# Designing a minibinder against a putative thioesterase domain

Our target is a protein from Gammaproteobacteria with a putative thioesterase domain, and the sequence may cover just one domain. The site combines a helical surface with neighbouring strands and is rich in arginine.

The target sequence: MKEHELESYLHAQIPASKALKMGVTSCSQQKIELSAPLEPNINHKNTAFGGSLSVIAILAGWSLVYMRLNGVHNEIVIQESAMTYLKPAHGPFTATSFYEDSKDWSTFHRAFARRGRGRINVSSDILCGDEVVATFQGTYVAFNKEFNAQGT

Our starting design, a 72-residue helical minibinder: MTEAEKLQILQDFIDDLEYDFEDFLYELKRLKLSARASGGKYKKKTKRALRKIIRDFINEVENVIEEFERQQ

Predicted starting complex, target first:
Amino acid sequence: MKEHELESYLHAQIPASKALKMGVTSCSQQKIELSAPLEPNINHKNTAFGGSLSVIAILAGWSLVYMRLNGVHNEIVIQESAMTYLKPAHGPFTATSFYEDSKDWSTFHRAFARRGRGRINVSSDILCGDEVVATFQGTYVAFNKEFNAQGT
Amino acid sequence: MTEAEKLQILQDFIDDLEYDFEDFLYELKRLKLSARASGGKYKKKTKRALRKIIRDFINEVENVIEEFERQQ
Repeated sequence: MKEHELESYLHAQIPASKALKMGVTSCSQQKIELSAPLEPNINHKNTAFGGSLSVIAILAGWSLVYMRLNGVHNEIVIQESAMTYLKPAHGPFTATSFYEDSKDWSTFHRAFARRGRGRINVSSDILCGDEVVATFQGTYVAFNKEFNAQGT
Repeated sequence: MTEAEKLQILQDFIDDLEYDFEDFLYELKRLKLSARASGGKYKKKTKRALRKIIRDFINEVENVIEEFERQQ
């Protein structure tokens, strides 16, 4: 899936992503990078609204899980999120999630293949310019709606 | 099968069991929070959810054990 295809999908399925004017600058099985401009996401101090930072961070993690799973009938929900705000963002900002081979991802993929369901914790870094302004951790559950647990 | 392949199978088995326990504990935590938020109002639903969490855990562990045994 290419950047513009993921962007259109997110805007259609999650209208809040369109309201933030969120864009997809990179999408692959190894990396997701989402962007948003300051203007629709501004607070009264002319910095980025913390809620908007959390939305783009959640969507970056969601999109990484989506790209790691190869199926149109997978459903992904977030069950827990945590943001840490480090610095104000005075301009456009990005959220980036990276895939790295790990025990957690390996067990997630095996569980998902075995029972059509898996849980994974995904991180995003939120940058403004070259500075990390926030970090994010999310717990996602994915399930394959077509999975037949009664197979032999 | 090489010795390296046998070791990887054992490591995956242990990792999958650890994952099953962690997932079970996480589901129990979520059930506790949900029950507290409801003020105990939905006790029948809580009991049903607990039974499902336990059943899913037992089934998952059995499947992981069976897969490991098939690879021996």

Every structure and outcome here is a prediction of the interface, untested by experiment. Each step makes one or more replacements in the binder, and we compare the result with the current lead, initially the starting design.

## Step 1: D23E

We begin in helix 1 with D23E, which ranks worse. Glutamate reaches one carbon further than aspartate and keeps the salt bridges to the target's R117 and R119. The binder's E67 loses its bridge to target R114, but the contacts offer no clear explanation.

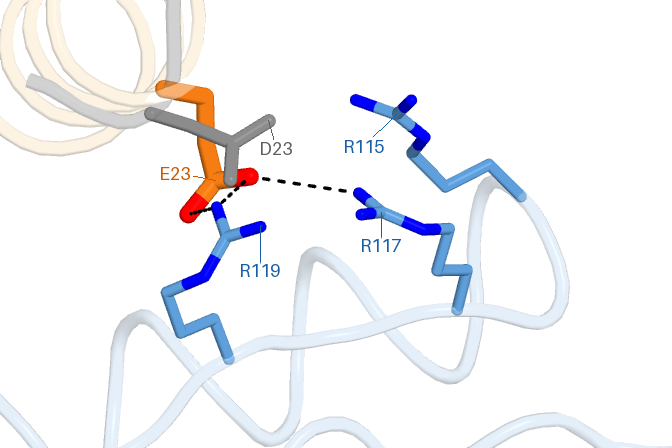
D23E beside target R115, R117 and R119, with the old side chain gray, the new one orange and target residues blue. Each close-up shows one of several predicted models, with close polar atoms joined by dashes; the text follows the consensus of the predictions, so the two can differ.

## Step 2: D20P + E60D

With D20P + E60D, the design ranks far worse, and no reliable pose emerges. Beforehand, E60 in helix 2 rests against target R115, while D20 has no steady partner. Proline lacks a backbone NH and may disrupt helix 1, though this pair alone cannot establish that.

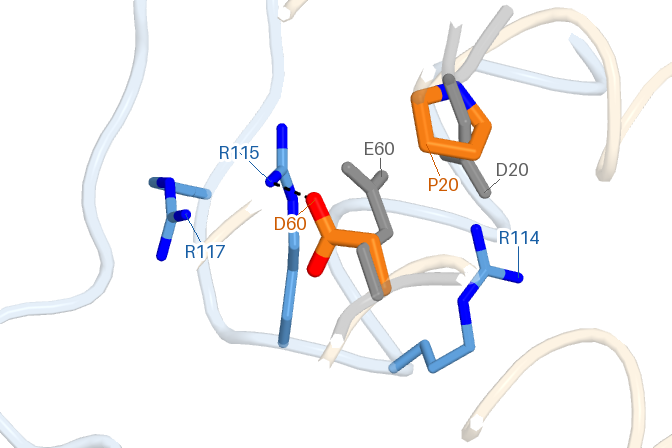
D20P + E60D, with target R114, R115 and R117.

## Step 3: D15E + D23R

D15E + D23R is expected to be a far weaker binder, and it cannot be placed with confidence. D15 originally lies against target K103. Position 23 now brings a positive charge to target R117 and R119, so repulsion is plausible, although D15E may contribute.

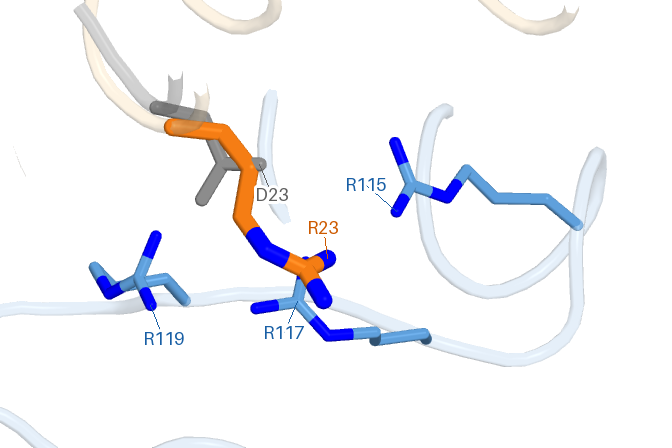
D23R laid onto the earlier design's pose, with target R115, R117 and R119.

## Step 4: V64S

V64S, in helix 2, ranks about the same. We trade valine's packing on target R114 for a serine hydrogen bond to R115, which also gains polar contacts from the binder's D20, E60 and N63. E67 loses its bridge to R114. The gains and losses seem to cancel, so V64 stays.

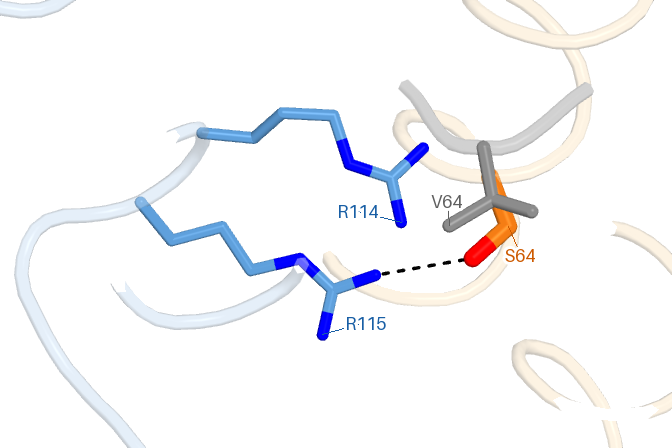
V64S next to target R114 and R115.

## Step 5: Y26L + E60K

The pair Y26L + E60K ranks worse. Tyrosine in helix 1 hydrogen-bonds to target E80 and lies against R119 and T139, whereas leucine keeps only R119. K60 still touches target R115, but puts like charges together, and the binder's E27 loses its bridge to R117. Either replacement could be responsible.

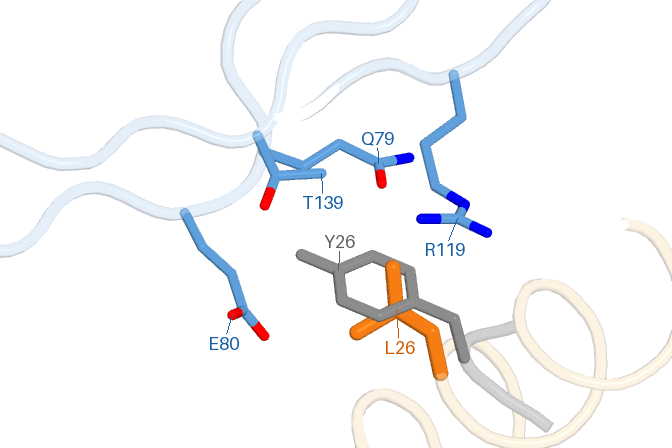
Y26L, with target Q79, E80, R119 and T139.

## Step 6: D12L + Y19F

For D12L + Y19F, we expect a weaker binder. Both sit in helix 1. Leucine gives up the salt bridge to target R110 and hardly reaches it. Phenylalanine still fits against target T107 and A111, adding F108 and R119, but has no hydroxyl to hydrogen-bond to the R119 backbone. Either polar loss may matter.

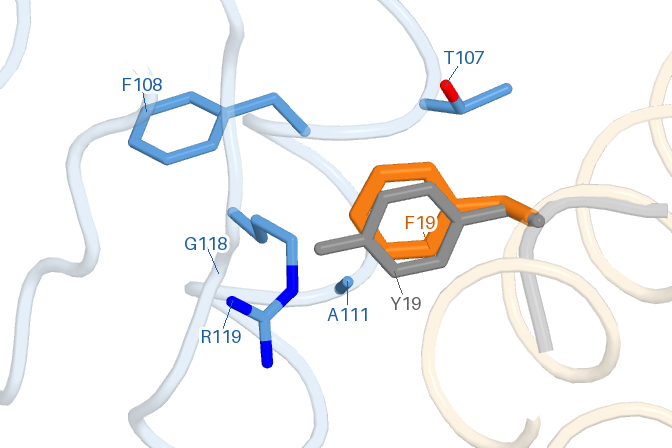
Y19F among target T107, F108, A111, G118 and R119.

## Step 7: R30M

R30M leaves the ranking essentially unchanged. Arginine in helix 1 leans on target Q79, and methionine only grazes it, while the binder's Y26 gains packing on E80. The Q79 contact appears dispensable, and the current lead stands.

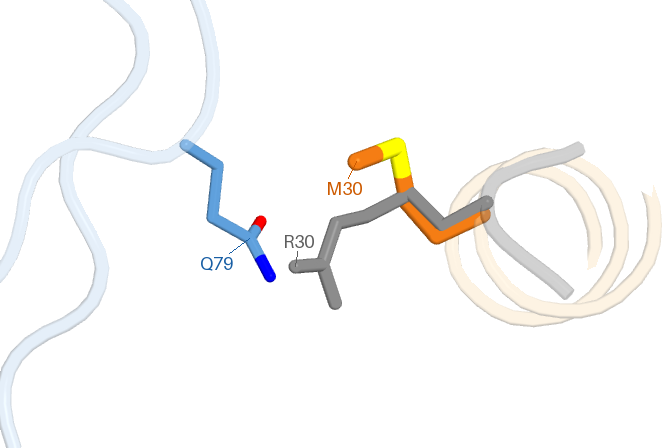
R30M beside target Q79.

## Step 8: E27D + E60D

E27D + E60D ranks better. Both acids get shorter. D27, in helix 1, keeps its bridge to target R119 and releases R117. D60 adds bridges to both R115 and R117. The binder's D20 also pairs with R115 and Y19 gains F108, though E67 loses R114.

Aspartate at 60 seems well placed between the arginines, but we cannot divide the credit. We carry both forward in the current lead. E60D also appeared in step 2, which makes proline the likelier problem there.

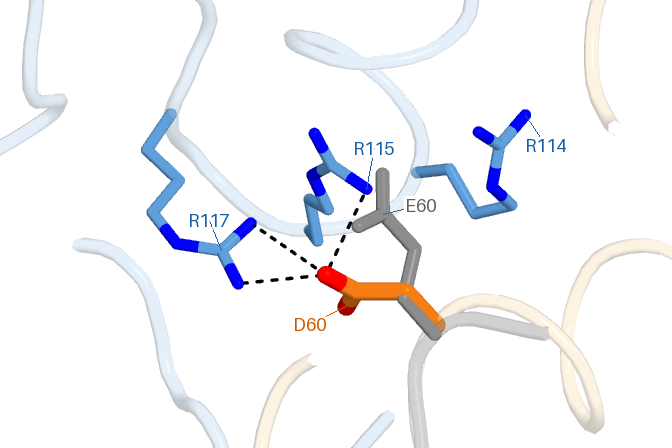
E60D, with target R114, R115 and R117.

## Step 9: D15Q + Y19V

D15Q + Y19V ranks far worse. Glutamine leaves target K103 for a hydrogen bond to T107. Valine only brushes the helical surface that tyrosine covered, and the backbone hydrogen bond to R119 disappears. The binder's E18 also loses K103, and Y26 loses T139. Removing the ring probably unsettles the fit, although its effect is not isolated.

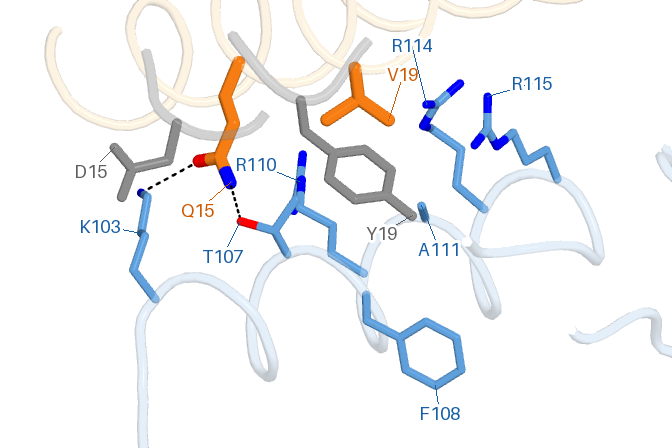
D15Q + Y19V, with target K103, T107, F108, R110, A111, R114 and R115.

## Step 10: D60A

D60A is expected to be a weaker binder. Alanine still touches target R115 but cannot form salt bridges with it or R117. The binder's D27 picks up R117, apparently without making up the difference. This single replacement supports a role for the carboxylate at 60.

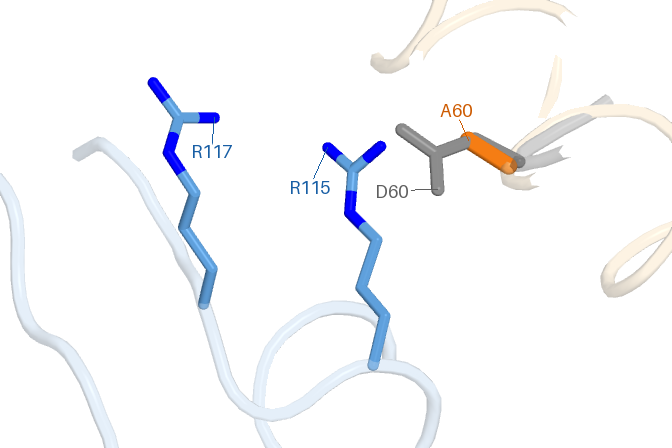
D60A facing target R115 and R117.

## Step 11: D20Q + D56A

After D20Q + D56A, the design ranks worse. Glutamine gives up the bridge to target R115, and alanine in helix 2 loses a faint contact with R117. The binder's D60 also loses its R117 bridge, while E67 regains R114. Removing negative charge near these arginines may be the cost, whichever replacement matters more.

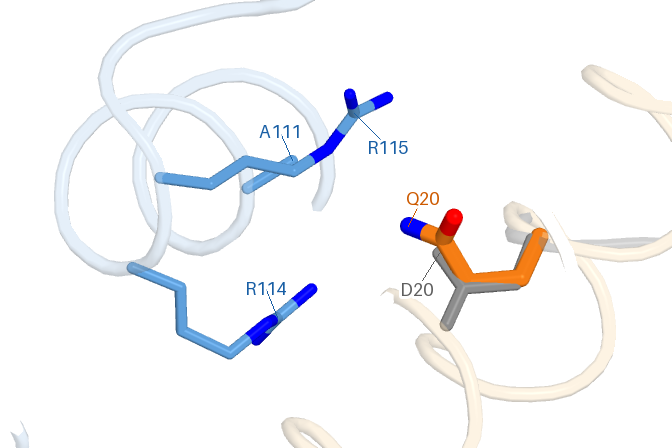
D20Q near target A111, R114 and R115.

## Step 12: N63M

With N63M, we expect a stronger binder. Asparagine in helix 2 rests on target R114, while methionine spans R114 and R115. Arginine has a hydrocarbon stem beneath its charged tip, which plausibly suits this flexible, nonpolar side chain. The binder's E67 regains its R114 bridge as D23 loses one to R115. This becomes the current lead.

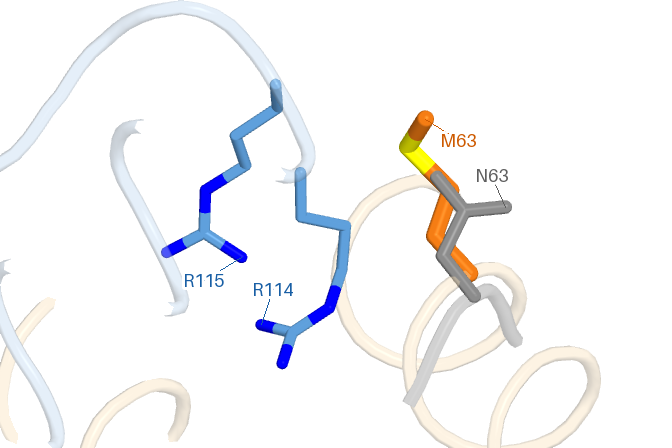
N63M alongside target R114 and R115.

## Step 13: M1K + D12N

M1K + D12N ranks about level. Position 1, at the binder's tip, has no lasting target contact either way. Asparagine at 12 stays against target R110, with a hydrogen bond in place of the salt bridge. We keep the current lead.

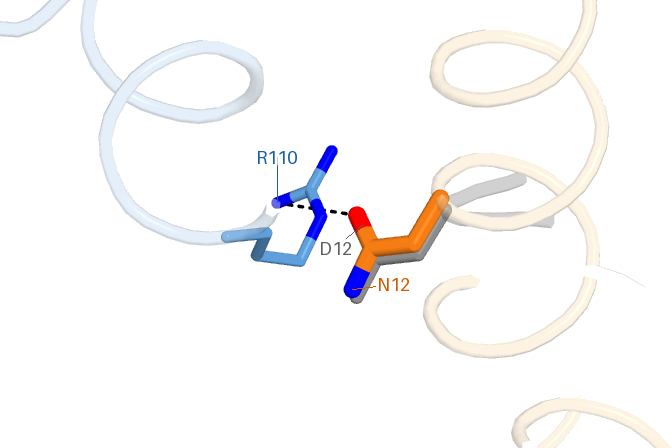
D12N from the paired replacement, with target R110.

## Step 14: D12N

On its own, D12N also ranks about the same, and we retain aspartate. The same hydrogen bond and packing with target R110 appear, suggesting that a neutral polar partner is enough here.

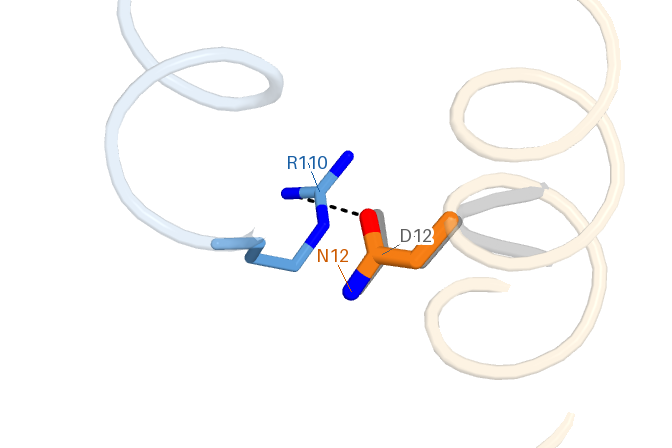
D12N alone, with target R110.

## Step 15: R55Q

R55Q makes no real difference to the ranking. Neither side chain at this helix 2 position steadily engages the target, which probably explains the indifference. R55 stays.

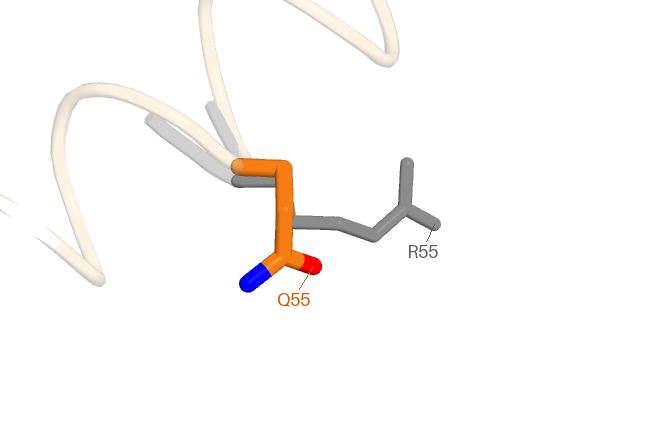
R55Q, with no target residue close enough to draw.

## Step 16: Y26S + E67R

We expect Y26S + E67R to be a far weaker binder. Serine loses target E80 and T139 and scarcely reaches R119. Arginine at 67, in helix 2, replaces an acid that paired with target R114. The binder's D16 also loses its R114 bridge and M63 loses R115, while new polar contacts form elsewhere. The missing ring and the reversed charge are both plausible causes.

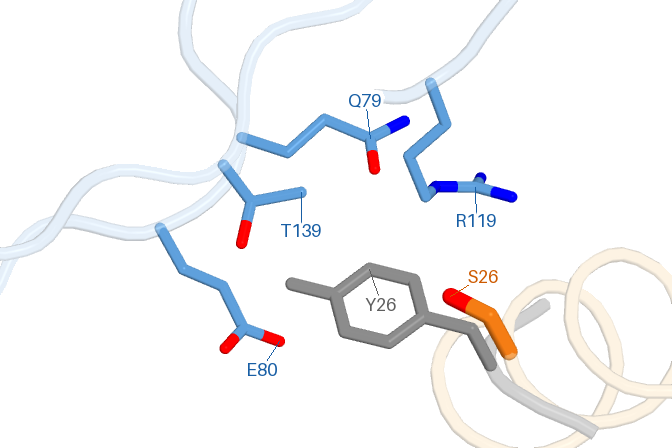
Y26S, with target Q79, E80, R119 and T139.

## Step 17: L33K

L33K ranks much the same. Leucine in helix 1 has no regular partner, and lysine just skims target E80, while the binder's K29 loses its bridge to that residue. The extra charge brings no evident gain, so we keep leucine.

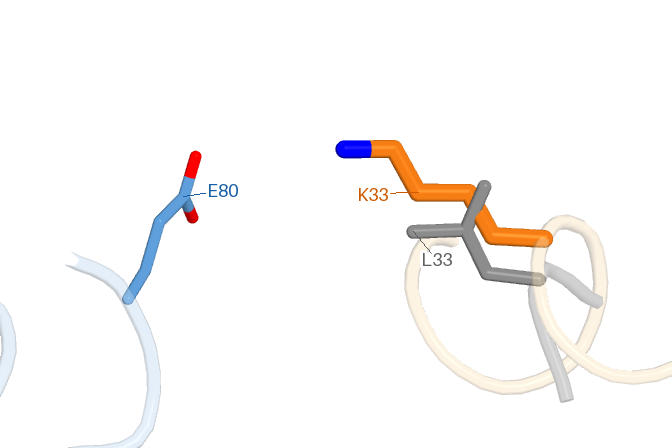
L33K near target E80.

## The resulting design

Our best design carries E27D + E60D + N63M. It ranks far better than the start, with a confidently predicted interface.

Its sequence: MTEAEKLQILQDFIDDLEYDFEDFLYDLKRLKLSARASGGKYKKKTKRALRKIIRDFINDVEMVIEEFERQQ

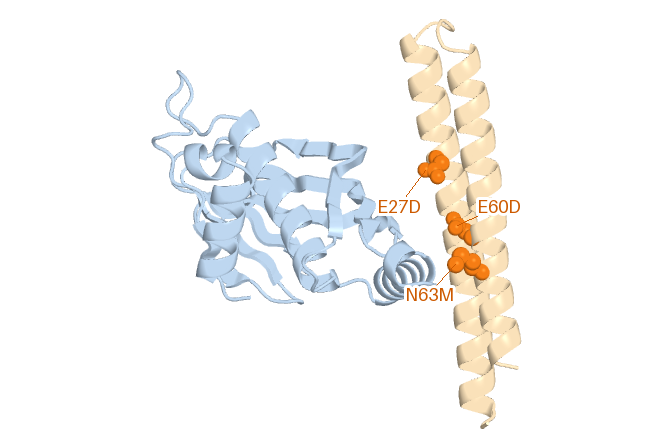
The whole final complex, with the target pale blue, the binder pale orange and side chains that differ from the start as orange spheres.

## What this target wants

The predictions favor acids facing the target's arginines: binder D16 at R110 and R114, D20 at R115, D23 and D27 at R119, D60 at R115 and R117, and E67 at R114. Reach matters too, with aspartate preferred to glutamate at 23. The evidence for needing a charge is clearest at 60, whereas asparagine suffices at 12.

They also favor methionine at binder position 63, lying across target R114 and R115, and keeping the tyrosines. Binder Y19 covers target T107, F108 and A111 and bonds to the R119 backbone, while Y26 joins E80, R119 and T139. Those tyrosines were only changed in pairs with other replacements, so their importance is inferred. Binder positions 1, 30, 33, 55 and 64 tolerate the replacements tried.

On the same paired evidence, the predictions argue against proline within helix 1, smaller side chains at 19 or 26, and positive charge at 23, 60 or 67.